The target was a DinI-like family protein from Erwinia.

Target sequence: MLLDVTINKESGLGKEKLQAFEAELHRQVIAVFPATKISVHESIESGFEMAGFTLESDRHALTRILQTTMQTFQIPY

Starting nanobody, numbered sequentially along the chain: QVQLQESGGGLVQAGGSLRLSCAVSGSISSFVEMDWYRQAPGKQRELVASLSNILVKYYADSVKGRFTITRDNAKNTVYLQMNSLKPEDTAVYYCHASKDWSVDPDSDNHYWGQGTQVTVSS

The predicted pose of the binder on its target:
């Protein structure tokens, strides 16, 4: 199972805030989905994609974790 | 009264492309998720692609890399770009939208279009 998060590098986050976001996202996701691989990248465009989550309730839970964590770190989407 | 209307279906040769549209009569921003489902004859309806209100995407394994879900908030429309079409993609395609994270598709917070036929000939 995979969660791929791409953050726009011009979002103004700074390296420390991005590292803190990645660490918190990893902690929250692994607490519920321990086998999930999480990739957080910077690029000229933002994007979010999950793979291997065949159960609808799992996809919704993961989406809510991502949404809450992004709100906590004030990351635009 | 929210209504969803699909369009863009039709007959296409294998390897071809189609773009489906789902027009929303209300505001698309009121939904937490918009999806495309499909149902082939004799099969259960299956999720094809999903797009959340924070733009998180999901694709069924059978369509990953070939289909792309997008939305246009100004037009209140969701799209499904279907490339490299195969005969097994033949189905009625349904637009679905939800106003909450409930998984009950028959609840008052879930809306369905009437469907558009996609037929892929070999």
């Amino acid at each position: 199972m995979l969660l791929d998060v791409t953050i726009n590098k011009e979002s103004g986050l700074g390296k420390e805030k991005l590292q803190a976001f990645e660490a918190e996202l990893h902690r929250q996701v692994i607490a519920v989905f321990p086998a999930t691989k999480i990739s957080v990248h910077e690029s000229i465009e933002s994007g979010f994609e999950m793979a291997g989550f065949t159960l609808e309730s799992d996809r919704h839970a993961l989406t809510r974790i991502l949404q809450t964590t992004m709100q906590t770190f004030q990351i635009p989407y | 009264q929210v209504q969803l209307q699909e369009s863009g279906g039709g007959l296409v040769q294998a390897g071809g492309s189609l773009r489906l549209s789902c027009a929303v009569s209300g505001s698309i921003s009121s939904f937490v998720e918009m999806d495309w489902y499909r149902q082939a004859p004799g099969k259960q309806r299956e999720l094809v692609a999903s797009l959340s209100n924070i733009l998180v995407k999901y694709y069924a394994d059978s369509v990953k890399g070939r289909f792309t879900i997008t939305r246009d908030n100004a037009k209140n429309t969701v799209y499904l770009q279907m490339n490299s079409l195969k005969p097994e993609d033949t189905a009625v395609y349904y637009c679905h939208a939800s106003k909450d994270w409930s998984v009950d598709p028959d609840s008052d917070n879930h809306y369905w279009g009437q469907g558009t036929q996609v037929t892929v000939s070999s």

All structures and binding outcomes were computational predictions, and none was measured.

## Round 1

Serine in place of Asn53 and arginine in place of Lys57 were introduced together in the binder's CDR2. The reference (the best design so far, here the starting nanobody) had no reliable pose from which to read contacts. With both substitutions, predicted affinity held about steady. The pose remained uncertain, and neither was kept.

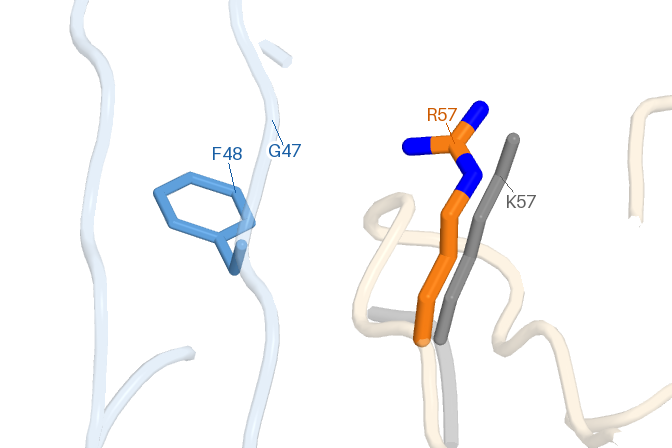
Arginine in place of Lys57 near target Gly47 and Phe48, with the old side chain gray, the new one orange and target residues blue. In every panel, a dashed line is a polar contact in that particular model; the discussion ignores those that don't recur across predictions.

## Round 2

The binder received leucine in place of Ile54, a CDR2 residue with no established contacts. Modelled association was disfavored relative to the reference. The variant could not be placed reliably either, so contacts offered no explanation.

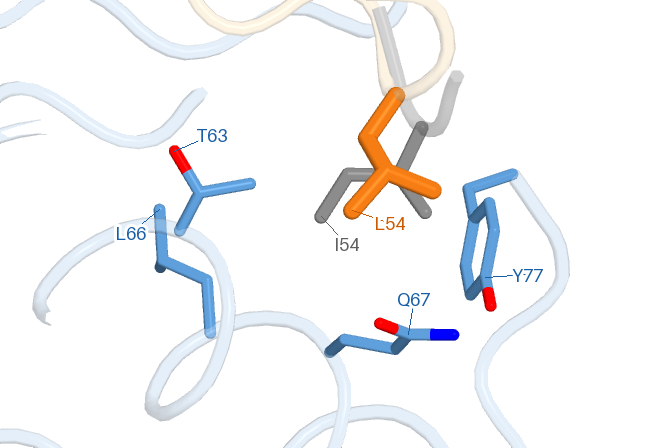
Leucine in place of Ile54, with target Thr63, Leu66, Gln67 and Tyr77.

## Round 3

Arginine in place of Lys57 was tested alone, its partners still undefined. It left the predicted hold on the target about as it was. The exchange preserved the positive charge and did not settle the pose.

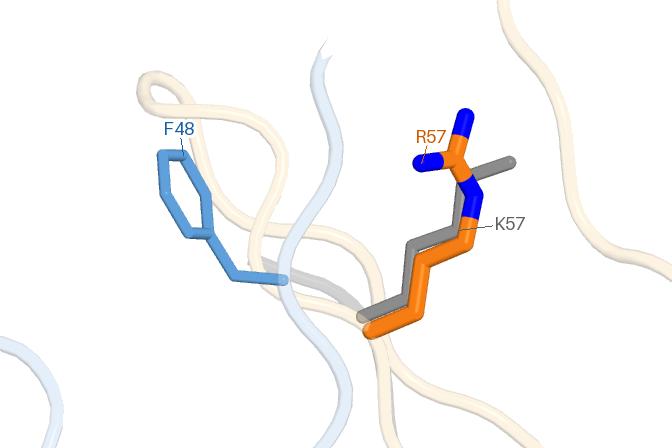
Arginine in place of Lys57, with target Phe48.

## Round 4

Proline in place of Val56 altered another CDR2 position whose contacts were unresolved. It weakened predicted binding. Proline restricts the backbone and removes an amide hydrogen, but without a dependable pose any such cause remained speculative.

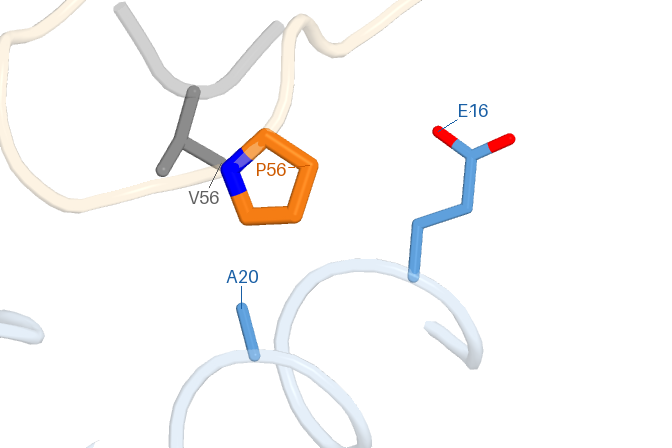
Proline in place of Val56, with target Glu16 and Ala20 and the old binder overlaid on the new pose.

## Round 5

CDR3 received glutamate in place of Trp101, which had no assignable contacts. Given this substitution, the variant was expected to far surpass the reference in binding, and it became the new reference.

A credible pose emerged, with Glu101 hydrogen-bonded to His60 on the target's helix, although it also lay near the like-charged target Glu56. A smaller, polar side chain plausibly suited this polar surface better than a bulky indole.

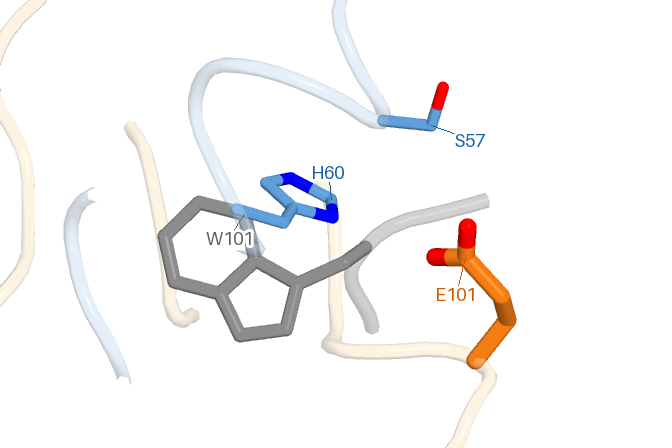
Glutamate in place of Trp101, with target Ser57 and His60 and the old binder overlaid on the new pose.

## Round 6

Threonine in place of Ser52 added a methyl group to a CDR2 residue resting against target Thr63. It produced roughly equivalent predicted binding and was not kept.

Thr52 maintained the contact and added a hydrogen bond to Thr63, while a hydrogen bond to target Glu56 passed from binder His110 to Ser98. These changes apparently brought no net benefit.

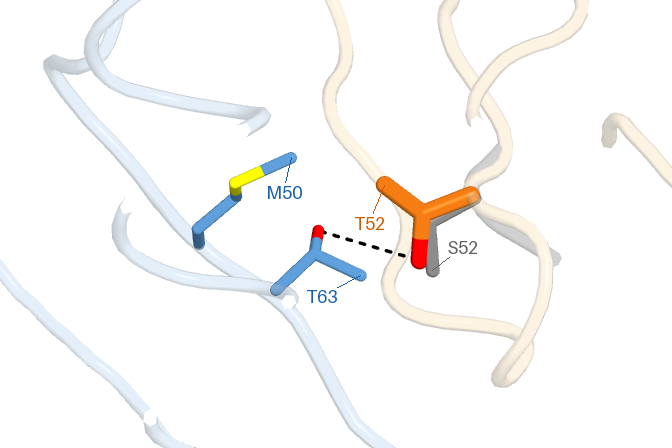
Threonine in place of Ser52, with target Met50 and Thr63.

## Round 7

Leucine in place of Ile54 was tested again, now with Glu101 present. Ile54 nestled against target Thr63, Leu66 and Gln67 on the helix and Tyr77 in a loop. With leucine there, predicted affinity fell sharply.

Leu54 touched the same residues, so the contacts did not explain the loss. As leucine had also fared worse in round 2, the site may have required the β-branched shape of isoleucine.

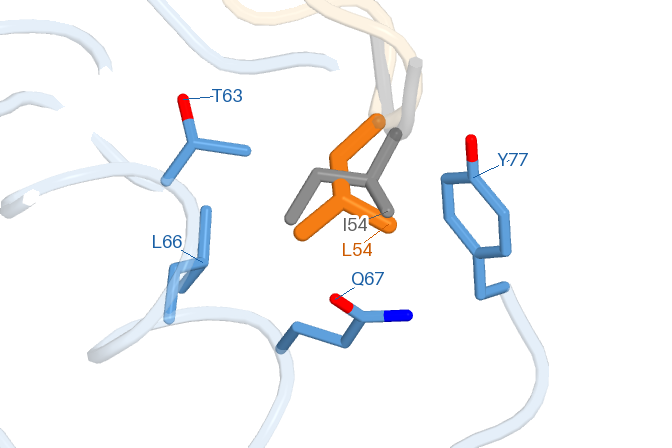
Leucine in place of Ile54, against target Thr63, Leu66, Gln67 and Tyr77.

## Round 8

CDR2 received valine in place of Tyr58, whose ring lay against target Met50, Gly52, Phe53 and Arg59. For this variant, modelled association was strongly disfavored relative to the reference.

The pose was no longer reliable. Valine was probably too short to replace a ring spanning the target's strand, loop and helix.

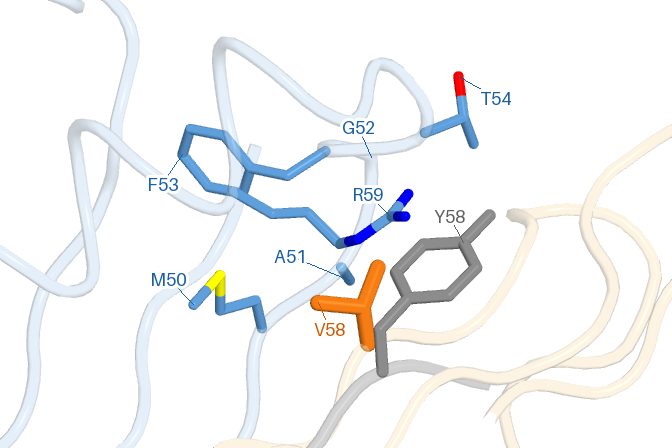
Valine in place of Tyr58, with target Met50 through Thr54 and Arg59.

## Round 9

Leucine in place of Ser50 enlarged a CDR2 residue that only grazed target Arg59. It left the predicted hold on the target much looser.

No trustworthy pose remained. A branched, nonpolar side chain may have been poorly accommodated beside the charged arginine.

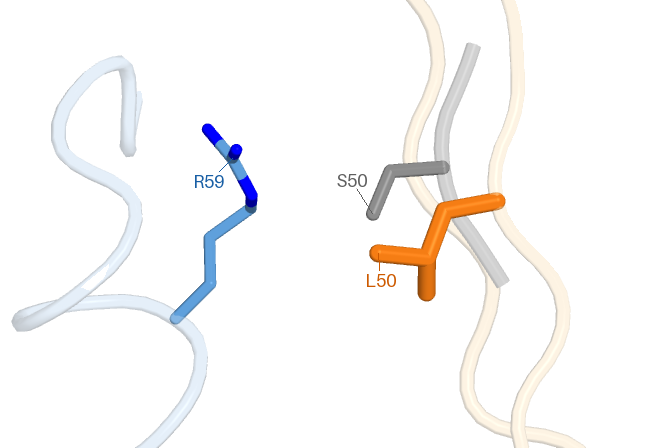
Leucine in place of Ser50, with target Arg59.

## Round 10

The binder received phenylalanine in place of Val56, which sat against Phe48 and Met50 on the target's strand. The substitution greatly weakened predicted binding.

Phe56 kept both partners and also reached target Leu3, Glu49, Leu62 and Leu66, while binder Tyr58 gained contact with target Ala51. Broader contact therefore did not mean a better fit, and the ring may have crowded a site suited to valine.

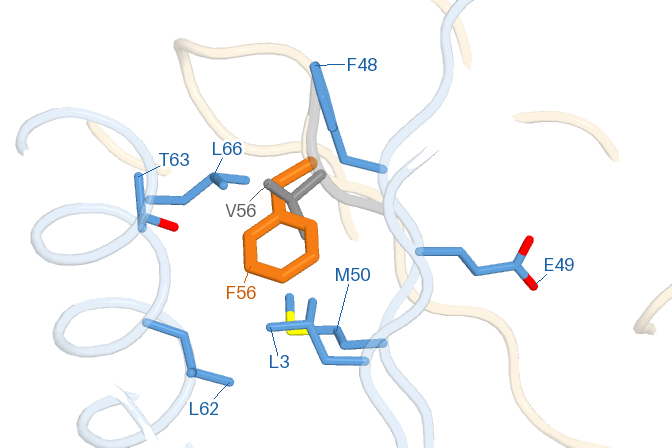
Phenylalanine in place of Val56, with target Leu3, Phe48, Glu49, Met50, Leu62, Thr63 and Leu66.

## Round 11

Histidine in place of Ser50 revisited the binder position that brushed target Arg59. The variant was expected to roughly equal the reference in binding and was not kept.

His50 lightly touched target Met50 and Arg59. Binder Glu33 gave up its packing and salt bridge with Arg59 for a hydrogen bond to target His60. Binder Val32 lost contact with His60, while Glu101 gained packing and a backbone hydrogen bond there. Since histidine was tolerated, polarity or shape probably explained the leucine result better than size did.

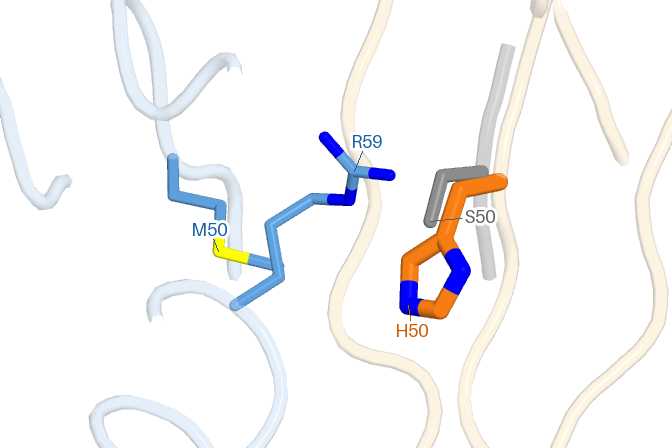
Histidine in place of Ser50, with target Met50 and Arg59.

## Round 12

Glycine in place of Leu55 removed a CDR2 side chain at a position in marginal contact with target Phe48. It produced tighter predicted binding, and the variant became the reference.

Gly55 still only skimmed Phe48, so contacts did not account for the gain. Glycine may have let the loop turn more easily between Ile54 and Val56.

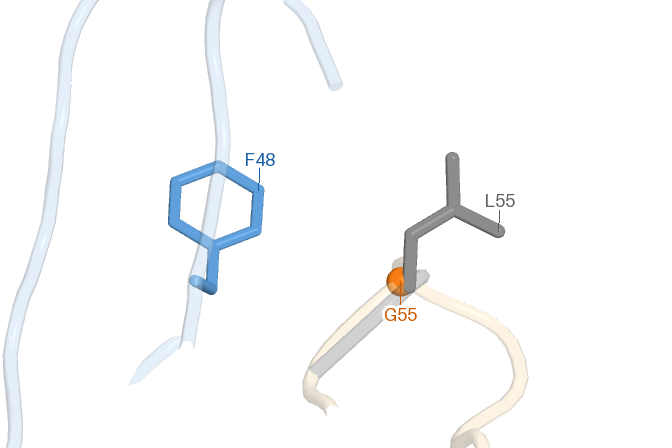
Glycine in place of Leu55, with target Phe48.

## Round 13

CDR3 received leucine in place of Val103 and lysine in place of Pro105. Neither original residue touched the target consistently. With the pair, predicted affinity rose, and both were carried into the new reference.

Leu103 lay against target Glu56, and Lys105 formed a salt bridge with it. Binder Glu101 gained packing against target His60 and a salt bridge to Arg64, while Val32 lost contact with His60 and Glu33 lost its packing and salt bridge with Arg59. Better charge pairing along the helix may have helped, but neither substitution was tested alone.

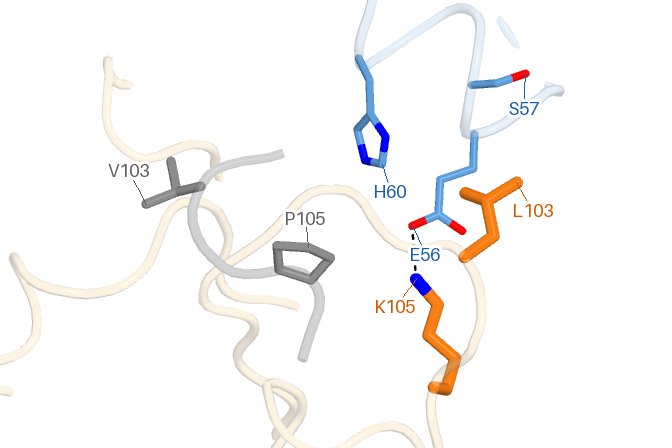
Leucine in place of Val103 and lysine in place of Pro105, with target Glu56, Ser57 and His60 and the old binder overlaid on the new pose.

## Round 14

Asparagine in place of Glu101 neutralized the binder residue that contacted target His60 and paired with Arg64. Modelled association was on par with the reference, which was retained.

Asn101 lost the salt bridge but stayed against His60 and hydrogen-bonded to it through the backbone. Negative charge thus seemed dispensable, suggesting that round 5 had profited from exchanging tryptophan for a smaller polar residue.

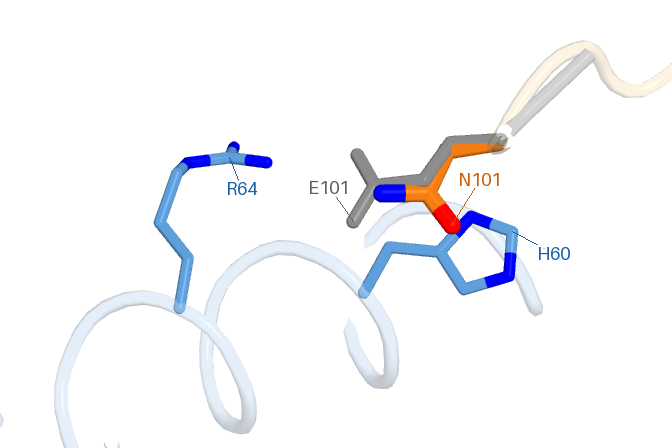
Asparagine in place of Glu101, with target His60 and Arg64.

## Round 15

The binder received asparagine in place of Tyr58, which now leaned on target Met50, Phe53 and Arg59. This left the predicted hold looser than that of the reference.

Asn58 kept Met50 and Arg59 but lost Phe53, and the pose shifted. Binder Val32 and Glu33 recovered the contacts lost in round 13, whereas Glu101 lost its packing and salt bridge and Leu103 left target Glu56. Together with the valine result, this suggested that the large aromatic ring helped position the binder.

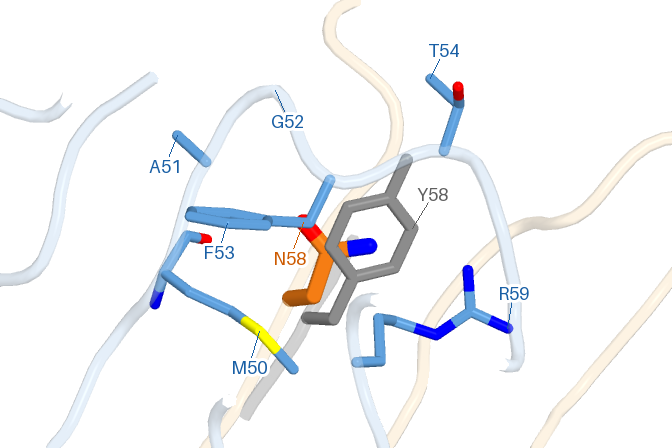
Asparagine in place of Tyr58, with target Met50 through Thr54 and Arg59.

## Round 16

Phenylalanine in place of Gly55 added bulk where the binder only just met target Phe48. It weakened predicted binding.

Phe55 made only glancing contact with target Phe48 and Tyr77. Like leucine before it, it probably cost backbone freedom while burying little surface.

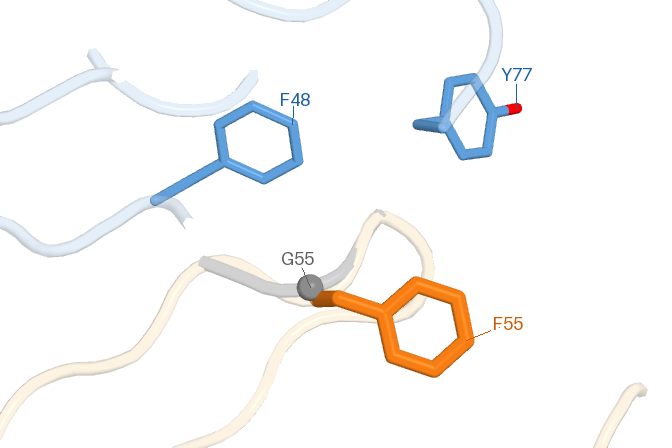
Phenylalanine in place of Gly55, with target Phe48 and Tyr77.

## What the predictions favored

The best design was that of round 13, carrying Gly55, Glu101, Leu103 and Lys105. It had a confidently modelled interface and was predicted to bind far better than the starting nanobody.

Final sequence: QVQLQESGGGLVQAGGSLRLSCAVSGSISSFVEMDWYRQAPGKQRELVASLSNIGVKYYADSVKGRFTITRDNAKNTVYLQMNSLKPEDTAVYYCHASKDESLDKDSDNHYWGQGTQVTVSS

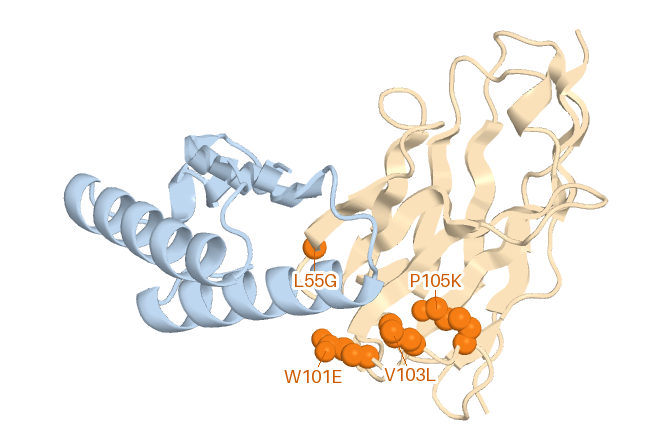
The final complex, with the target pale blue, the binder pale orange and side chains differing from the start as orange spheres.

The predictions favored a closely fitted CDR2: isoleucine at 54 against target Thr63, Leu66, Gln67 and Tyr77, compact valine at 56 against Phe48 and Met50, and tyrosine at 58 across Met50, Phe53 and Arg59. Binder Lys57 formed backbone-to-backbone hydrogen bonds with target Phe48 and Met50, and binder Tyr59 lay against target Glu49. Glycine was preferred at binder position 55.

In CDR3, they favored a modest polar residue at 101, glutamate or asparagine, against target His60, and the Leu103 and Lys105 pair at target Glu56. Binder Glu33 remained near Glu56, a possible repulsion that was not tested.

They disfavored tryptophan at binder position 101, leucine at 50 or 54, large hydrophobic residues at 55, proline or phenylalanine at 56, and the smaller valine or asparagine at 58.